Client: The site I want to cover on this flowering-plant chitinase is a helix studded with acidic and basic side chains, followed by a loop. How does an antibody Fv meet that mix of charges?

Consultant: In general, by pairing opposite charges and fitting against the uncharged patches between them. Every structure and binding effect here is a computed judgment of a modelled interface, not a measurement.

Client: The target is: MTGQWTPNGNDLVASDATVSFKTAFWFWMTPQSPKPSCHAVITGQWTPSADDQAAGRVPGYGEITNIINGGVECGHGADDKVADRIGFYKRYCDMLGVSYGDNLDCYNQRPYPPS

The starting Fv, numbered sequentially along each chain, is: VH: DVQLQESGPSLVKPSQTLSLTCSVTGDSITSGDWSWIRKFPGNRLEYMGYVSSSGKTYYNPSLKSRISITRDTSKNQYYLDLNSVTTEDTATYYCANTPGFYWGQGTLVTVSA VL: DIVLTQSPATLSVTPGNSVSLSCRASQSVVELLHWYQQKSHESPRLLIKYADELESGIPSRFRGRGRGTRFRLSINSVETEDFGMYFCQQRFDDLVTFGGGTKLEIK

Predicted complex (target, then binder):
Amino acid sequence: MTGQWTPNGNDLVASDATVSFKTAFWFWMTPQSPKPSCHAVITGQWTPSADDQAAGRVPGYGEITNIINGGVECGHGADDKVADRIGFYKRYCDMLGVSYGDNLDCYNQRPYPPS
Amino acid sequence: DVQLQESGPSLVKPSQTLSLTCSVTGDSITSGDWSWIRKFPGNRLEYMGYVSSSGKTYYNPSLKSRISITRDTSKNQYYLDLNSVTTEDTATYYCANTPGFYWGQGTLVTVSA
Amino acid sequence: DIVLTQSPATLSVTPGNSVSLSCRASQSVVELLHWYQQKSHESPRLLIKYADELESGIPSRFRGRGRGTRFRLSINSVETEDFGMYFCQQRFDDLVTFGGGTKLEIK
Repeated sequence: MTGQWTPNGNDLVASDATVSFKTAFWFWMTPQSPKPSCHAVITGQWTPSADDQAAGRVPGYGEITNIINGGVECGHGADDKVADRIGFYKRYCDMLGVSYGDNLDCYNQRPYPPS
Repeated sequence: DVQLQESGPSLVKPSQTLSLTCSVTGDSITSGDWSWIRKFPGNRLEYMGYVSSSGKTYYNPSLKSRISITRDTSKNQYYLDLNSVTTEDTATYYCANTPGFYWGQGTLVTVSA
Repeated sequence: DIVLTQSPATLSVTPGNSVSLSCRASQSVVELLHWYQQKSHESPRLLIKYADELESGIPSRFRGRGRGTRFRLSINSVETEDFGMYFCQQRFDDLVTFGGGTKLEIK
């Protein structure tokens, strides 16, 4: 695995953490056709297409999981990774005092095809 | 700082509708989910359902279409209607927030001819 | 529905001894498992949230542990005020369920 080297190791560590956060935020906010952005799904801005409806993709946290890692986690019934994501999601919703919403798993959603 | 209080009749006749009110103070019912739970004689707890922050409802399948949970956000109250009651619906009824940090005192409802 | 099975159904203990109560879920609830105490004629009282987080105001002799499908509530050095019913509750599913309860009684 190739790594990036710099003369100042402290700058690399800080830069690496900042780059990781900015990349995760960018991914969350950026649609990647045919995937909507995670932000659009969670804020209710996304309307499923005809293809999405046929695939069982619906607004809710389960669609977030499908966007992030559906090829591994979605469409084959109960999945331990999906359950872990739901647990984390519910605990955060409790901290924020907000409802979980509907459709929290992607157990029966067809994954997006590989790009 | 959140308080919930049940009110309604303590006696209901079979085949009638059981109607209860939960008054909430210290928080808005548009924040979070708000539940009804009952305890039968013999200490079994049954989760009946909830109304979500957006006003959607989720019901225990065992209660099917007999149950209705509604709310009035202007009064900060939410309600339970349980239709076609039988003596098996005799229980102490609680309102509670989800995940159950705050519970009302509970109200015993007896279903008797 | 996620079924929670609590064991034992009744636990007789002499004050001062320690006990452990079990809750088993029919499928993983991750850590979304809470423990309640209910004494006669009272509302349920939250003891432990998220499997292992002690609720404010609850004595430190209460401890929770577990994740997934197997959970335990421990009471170190039981006091006379601890007798009553204990329930586990899961909220992983849209519809919350409770265990059948464990009655903790004086031996």

Is isoleucine in place of VL Val30, with methionine in place of VL Leu32, worth pursuing?

Consultant: No, predicted binding is worse. The valine rests on target Ala83, and the leucine on target Gly87 and Lys90. The variant has no reliable pose. Crowding against the helix is plausible, but neither edit can be blamed individually.

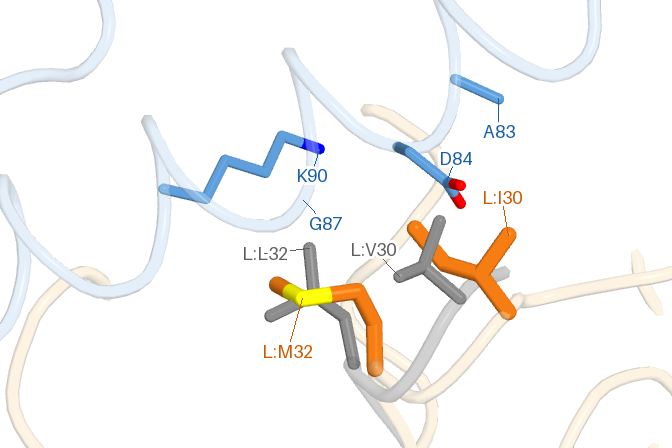
VL Val30Ile and Leu32Met near target Ala83, Gly87 and Lys90, with old side chains gray, new ones orange and target residues blue. Throughout, dashed lines are the polar contacts of just the one model drawn; the discussion ignores those that don't recur across predictions.

Client: Does leucine in place of VL Arg91 sacrifice binding strength?

Consultant: Yes, in the prediction. The arginine hydrogen-bonds to target Tyr100, which leucine's side chain cannot do. With no dependable pose for the variant, the cause remains uncertain.

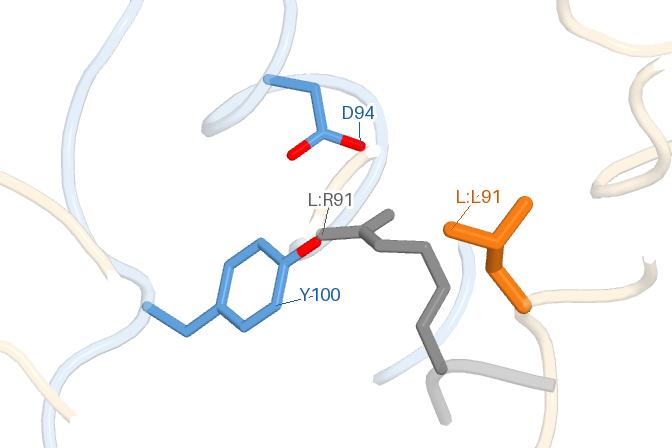
VL Arg91Leu with target Asp94 and Tyr100.

Client: Will leucine in place of VL Phe92 let the binder engage more strongly?

Consultant: Yes, it is predicted to, and this becomes the best design so far. Phenylalanine lies against target Ala83 and Ile86. Leucine keeps the Ile86 contact and the backbone hydrogen bond to target Lys90, while leaving Ala83. A smaller hydrophobic group may sit more comfortably here.

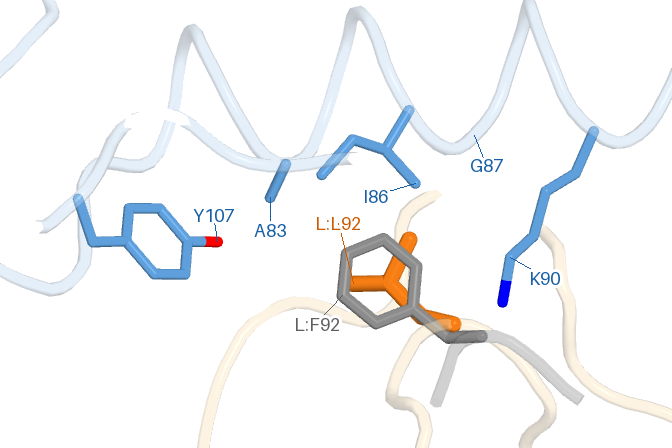
VL Phe92Leu with target Ala83, Ile86 and Lys90.

Client: How do you rate tryptophan in place of VL Ser28?

Consultant: Neutral for predicted binding. Serine has no lasting target contact, whereas tryptophan hydrogen-bonds to target Asp84. That bond brings no evident gain, so serine stays.

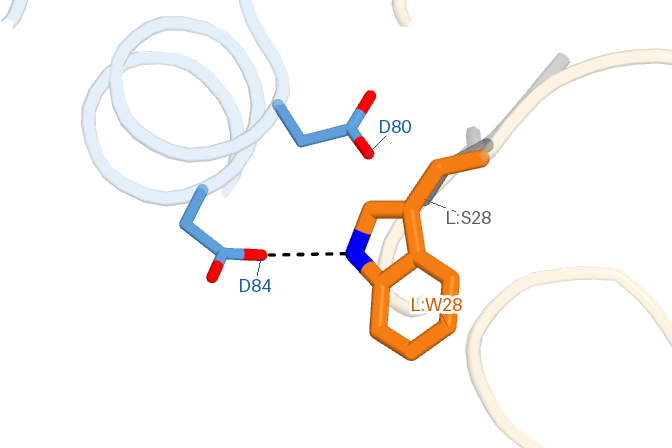
VL Ser28Trp with target Asp80 and Asp84.

Client: How does binding shift, if at all, with tryptophan in place of VL Tyr50?

Consultant: The computed binding holds about level, so tyrosine stays. Both rings lie against target Arg91 and Asp94. Tryptophan loses the hydrogen bond to Asp94 but reaches target Met95, perhaps an even trade.

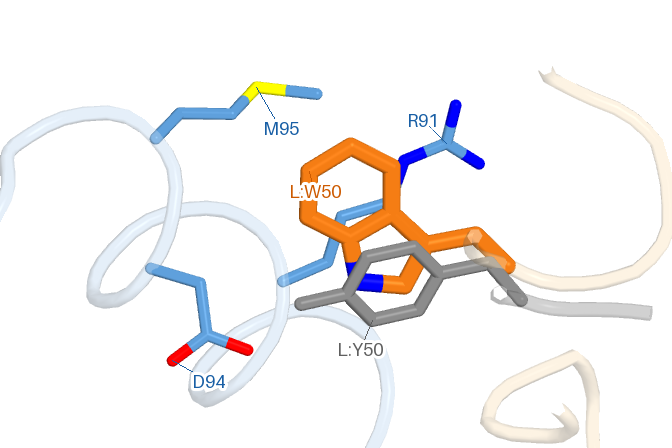
VL Tyr50Trp with target Arg91, Asp94 and Met95.

Client: Does threonine in place of VH Ser54, with histidine in place of VL Arg91, bring stronger binding?

Consultant: No, the prediction roughly matches the best design so far, and neither edit is kept. Serine grazes target Asp102, and threonine finds no steady partner. VL Arg91 by now holds only a backbone hydrogen bond to target Lys90. Histidine retains that, and also touches and hydrogen-bonds to target Tyr100.

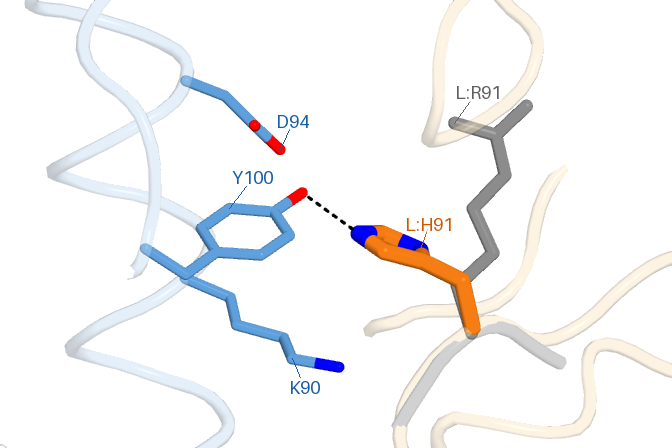
VL Arg91His with target Lys90, Asp94 and Tyr100.

Client: Is arginine in place of VH Pro99 worth pursuing?

Consultant: Not for predicted binding, which is about unchanged. Proline sits against target Tyr100. Arginine does too, adding a salt bridge to target Asp94 and a hydrogen bond to the backbone of target Val98. The cost of immobilizing and desolvating a long, charged side chain may cancel those gains.

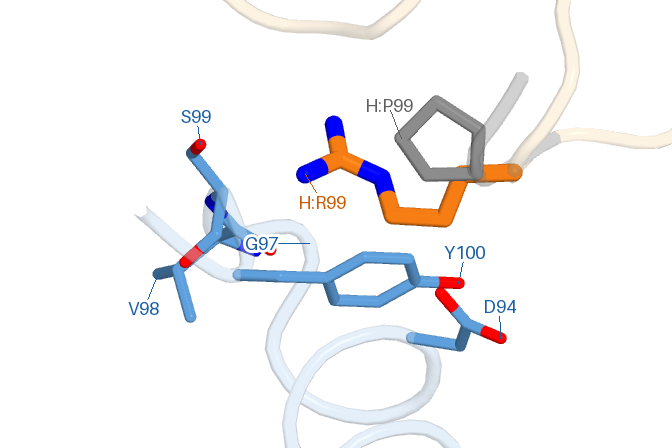
VH Pro99Arg with target Asp94, Val98 and Tyr100.

Client: Does methionine in place of VH Ser54 sacrifice strength?

Consultant: No, modelled strength is preserved, though the edit is not adopted. Serine only brushes target Asp102, and methionine settles on nothing, so this position seems peripheral.

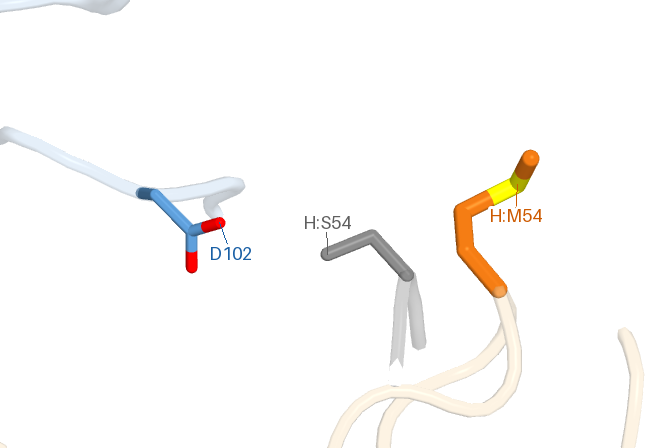
VH Ser54Met with target Asp102.

Client: Will lysine in place of VL Arg91 make the binder engage more strongly?

Consultant: No, about as strongly by prediction, so it is set aside. The backbone bond to target Lys90 persists. Elsewhere, VH Ser52 gains a hydrogen bond to target Asp102, and VH Thr98 meets target Tyr100. Arginine itself appears dispensable.

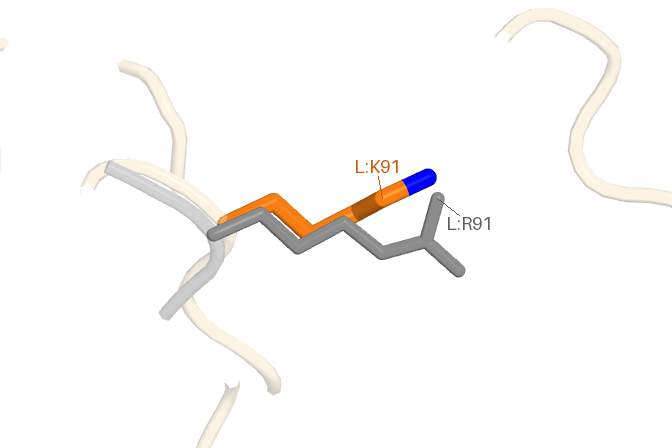
VL Arg91Lys, with no target residue close enough to draw.

Client: Does proline in place of VH Asp33 help, hurt or neither?

Consultant: It hurts predicted binding. Aspartate only skims target Ser99 and Tyr100, yet the variant cannot be placed with confidence. Proline restricts the backbone and removes its amide hydrogen, so it may distort CDR-H1.

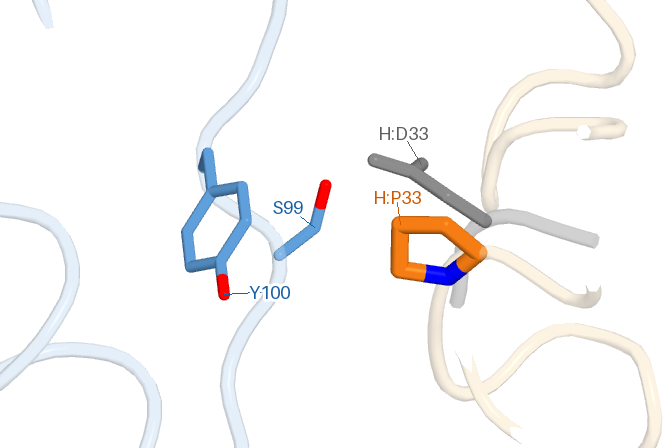
VH Asp33Pro with target Ser99 and Tyr100.

Client: How does binding shift with lysine in place of VL Tyr50?

Consultant: Sharply downward in the prediction, with no trustworthy pose. Tyrosine covers target Arg91 and Asp94 and hydrogen-bonds to the latter. Lysine could in principle pair with Asp94, but it brings positive charge near Arg91 and lacks a ring. Since tryptophan is tolerated, a broad aromatic face probably matters.

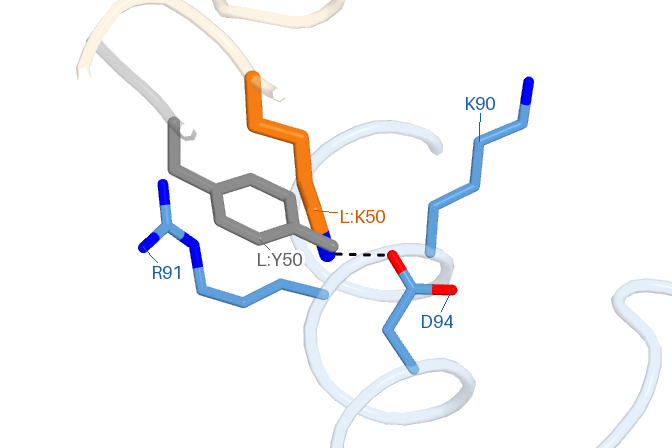
VL Tyr50Lys with target Lys90, Arg91 and Asp94.

Client: Does glutamine in place of VH Ser52, with glycine in place of VL Arg91, bring stronger binding?

Consultant: Yes, stronger binding is predicted, and both join VL Leu92 in the best design so far. Serine has no steady contact, while the longer glutamine reaches target Gly101 and hydrogen-bonds to target Asp102. Glycine keeps the backbone bond to target Lys90, which needs no side chain. VH Ser31 and Gly32 also regain hydrogen bonds to the backbone of target Gly97, and VH Asp33 settles against target Ser99. The credit belongs to the pair.

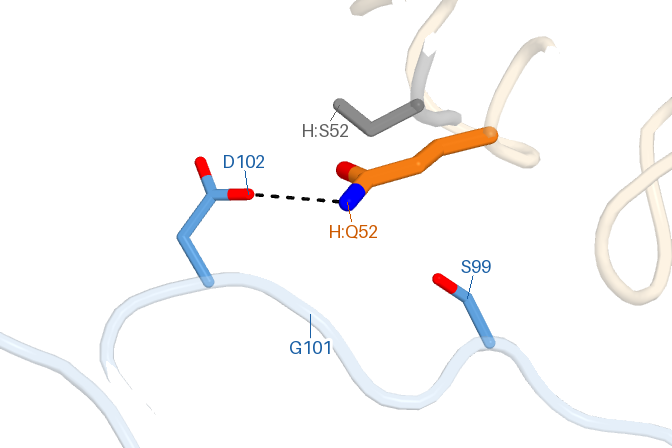
VH Ser52Gln with target Ser99, Gly101 and Asp102.

Client: Is alanine in place of VL Val30 worth pursuing?

Consultant: Yes, it is predicted to bind better and is carried forward. Valine presses on target Ala83 and Asp84, whereas alanine only grazes them and Gly87. VL Ser28 now meets target Asp80, VL Glu31 meets Gly87, and VL Leu92 meets Ala83, although VH Phe101 leaves target Asp94. Less bulk seems to let the neighbors settle onto the helix.

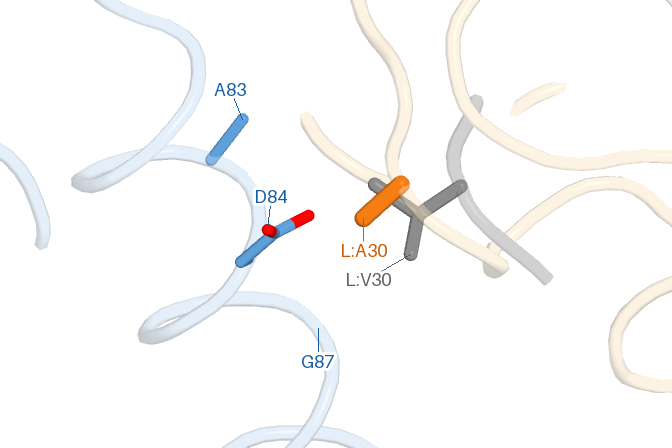
VL Val30Ala with target Ala83, Asp84 and Gly87.

Client: Do asparagines in place of VH Ser31 and VH Ser53 sacrifice strength?

Consultant: No, predicted strength is about the same, and the serines stay. VH position 31 goes from hydrogen-bonding the backbone of target Gly97 to merely brushing it, while VH position 53 skims target Ser99 either way. That hydrogen bond does not look essential.

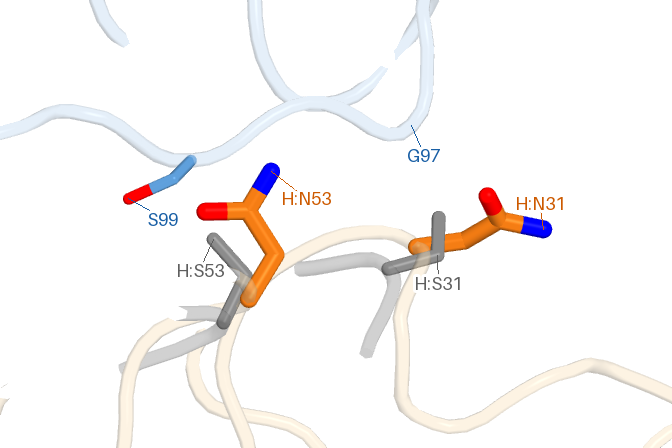
VH Ser31Asn and Ser53Asn with target Gly97 and Ser99.

Client: Will tyrosine in place of VL Glu31 let the binder engage more strongly?

Consultant: No, less strongly, as modelled. Glutamate rests on target Gly87 and forms a salt bridge with target Arg91, while tyrosine holds no steady contact. VL Ser28 also leaves target Asp80, though VH Phe101 returns to target Asp94. Losing the charge pair is the likely cost.

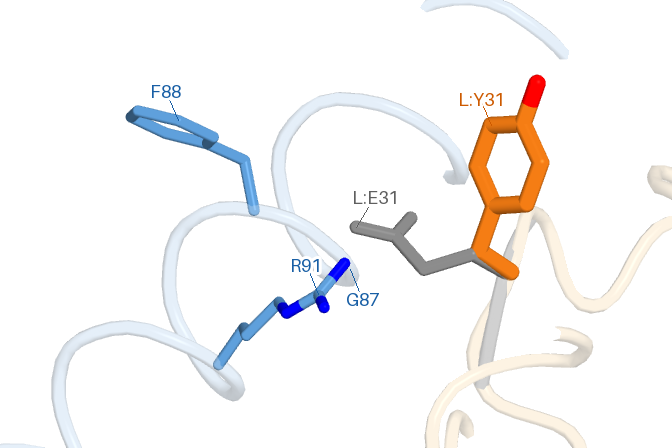
VL Glu31Tyr with target Gly87, Phe88 and Arg91.

Client: How do you rate tyrosine in place of VH Asp33?

Consultant: Neutral in the prediction, so aspartate stays. It now touches and hydrogen-bonds to target Ser99. Tyrosine lies against target Ser99 and Tyr100 and bonds to the Tyr100 backbone, and VL Glu31 gains packing on target Arg91. However, VH Ser31 and Gly32 lose their bonds to target Gly97, and VH Gln52 loses its bond to target Asp102. The gains and losses appear to cancel.

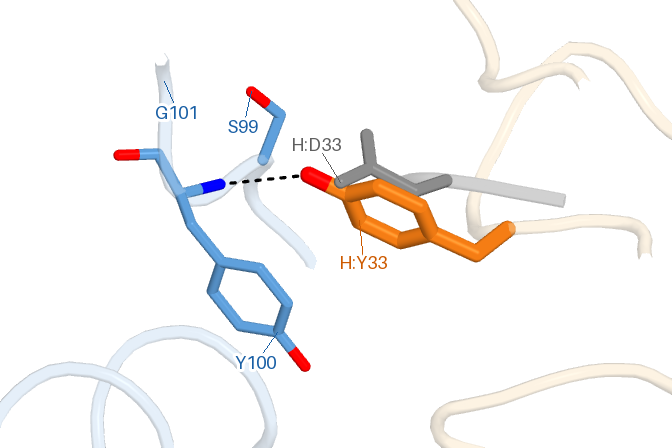
VH Asp33Tyr with target Ser99, Tyr100 and Gly101.

Client: How does binding shift with methionine in place of VL Leu32, on its own?

Consultant: Predicted binding stays about level, and leucine remains. Both side chains cover target Gly87 and Lys90, though with methionine VL Glu31 slips off Gly87. This casts suspicion on the isoleucine at VL position 30 in the first candidate, but the surrounding design differs.

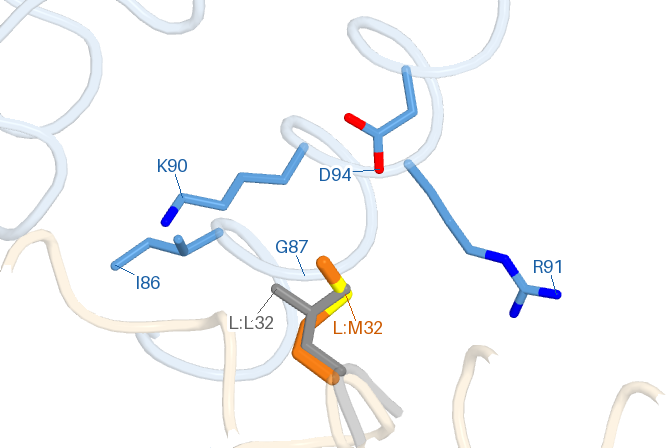
VL Leu32Met with target Gly87 and Lys90.

Client: Which design is best overall?

Consultant: The one with VH Gln52 and VL Ala30, Gly91 and Leu92. Its predicted binding is far better than the start's, with moderate confidence in the interface.

Its sequence is: VH: DVQLQESGPSLVKPSQTLSLTCSVTGDSITSGDWSWIRKFPGNRLEYMGYVQSSGKTYYNPSLKSRISITRDTSKNQYYLDLNSVTTEDTATYYCANTPGFYWGQGTLVTVSA VL: DIVLTQSPATLSVTPGNSVSLSCRASQSVAELLHWYQQKSHESPRLLIKYADELESGIPSRFRGRGRGTRFRLSINSVETEDFGMYFCQQGLDDLVTFGGGTKLEIK

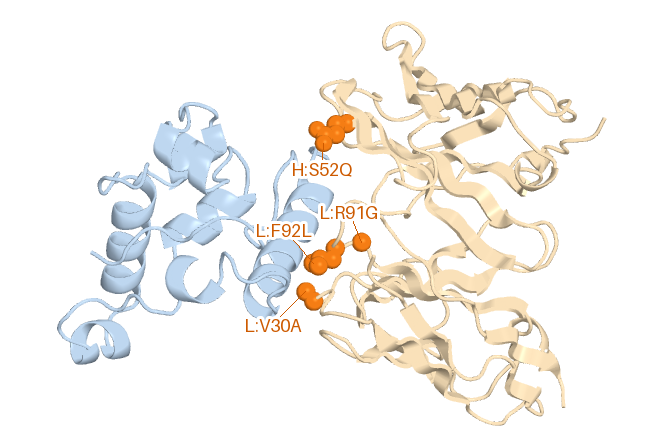
The final complex, with the target pale blue, the binder pale orange and side chains that differ from the start as orange spheres.

Client: So what does this target want from a binder?

Consultant: Along the helix, the predictions favor an aromatic ring at VL position 50, over target Arg91 and Asp94, and an acid at VL position 31 to pair with that arginine. VL Glu53 also pairs with target Arg91, and VL Arg67 with target Asp84, though neither is varied here. Around target Ala83, Ile86, Gly87 and Lys90, they favor modest hydrophobic groups: alanine at VL position 30, leucine at 92, and leucine or methionine at 32. VL positions 91 and 92 hold target Lys90 through their backbones.

On the target's loop, the favored design uses polar contacts: VH Ser31 and Gly32 to Gly97, VH Asp33 to Ser99, and VH Gln52 and Lys56 to Asp102, with glutamine's benefit seen only alongside VL Gly91.

The predictions argue against lysine at VL position 50, tyrosine at VL 31, proline at VH 33, leucine at VL 91 in the starting design, and probably extra bulk at VL 30. An added contact alone is no guarantee of better predicted binding.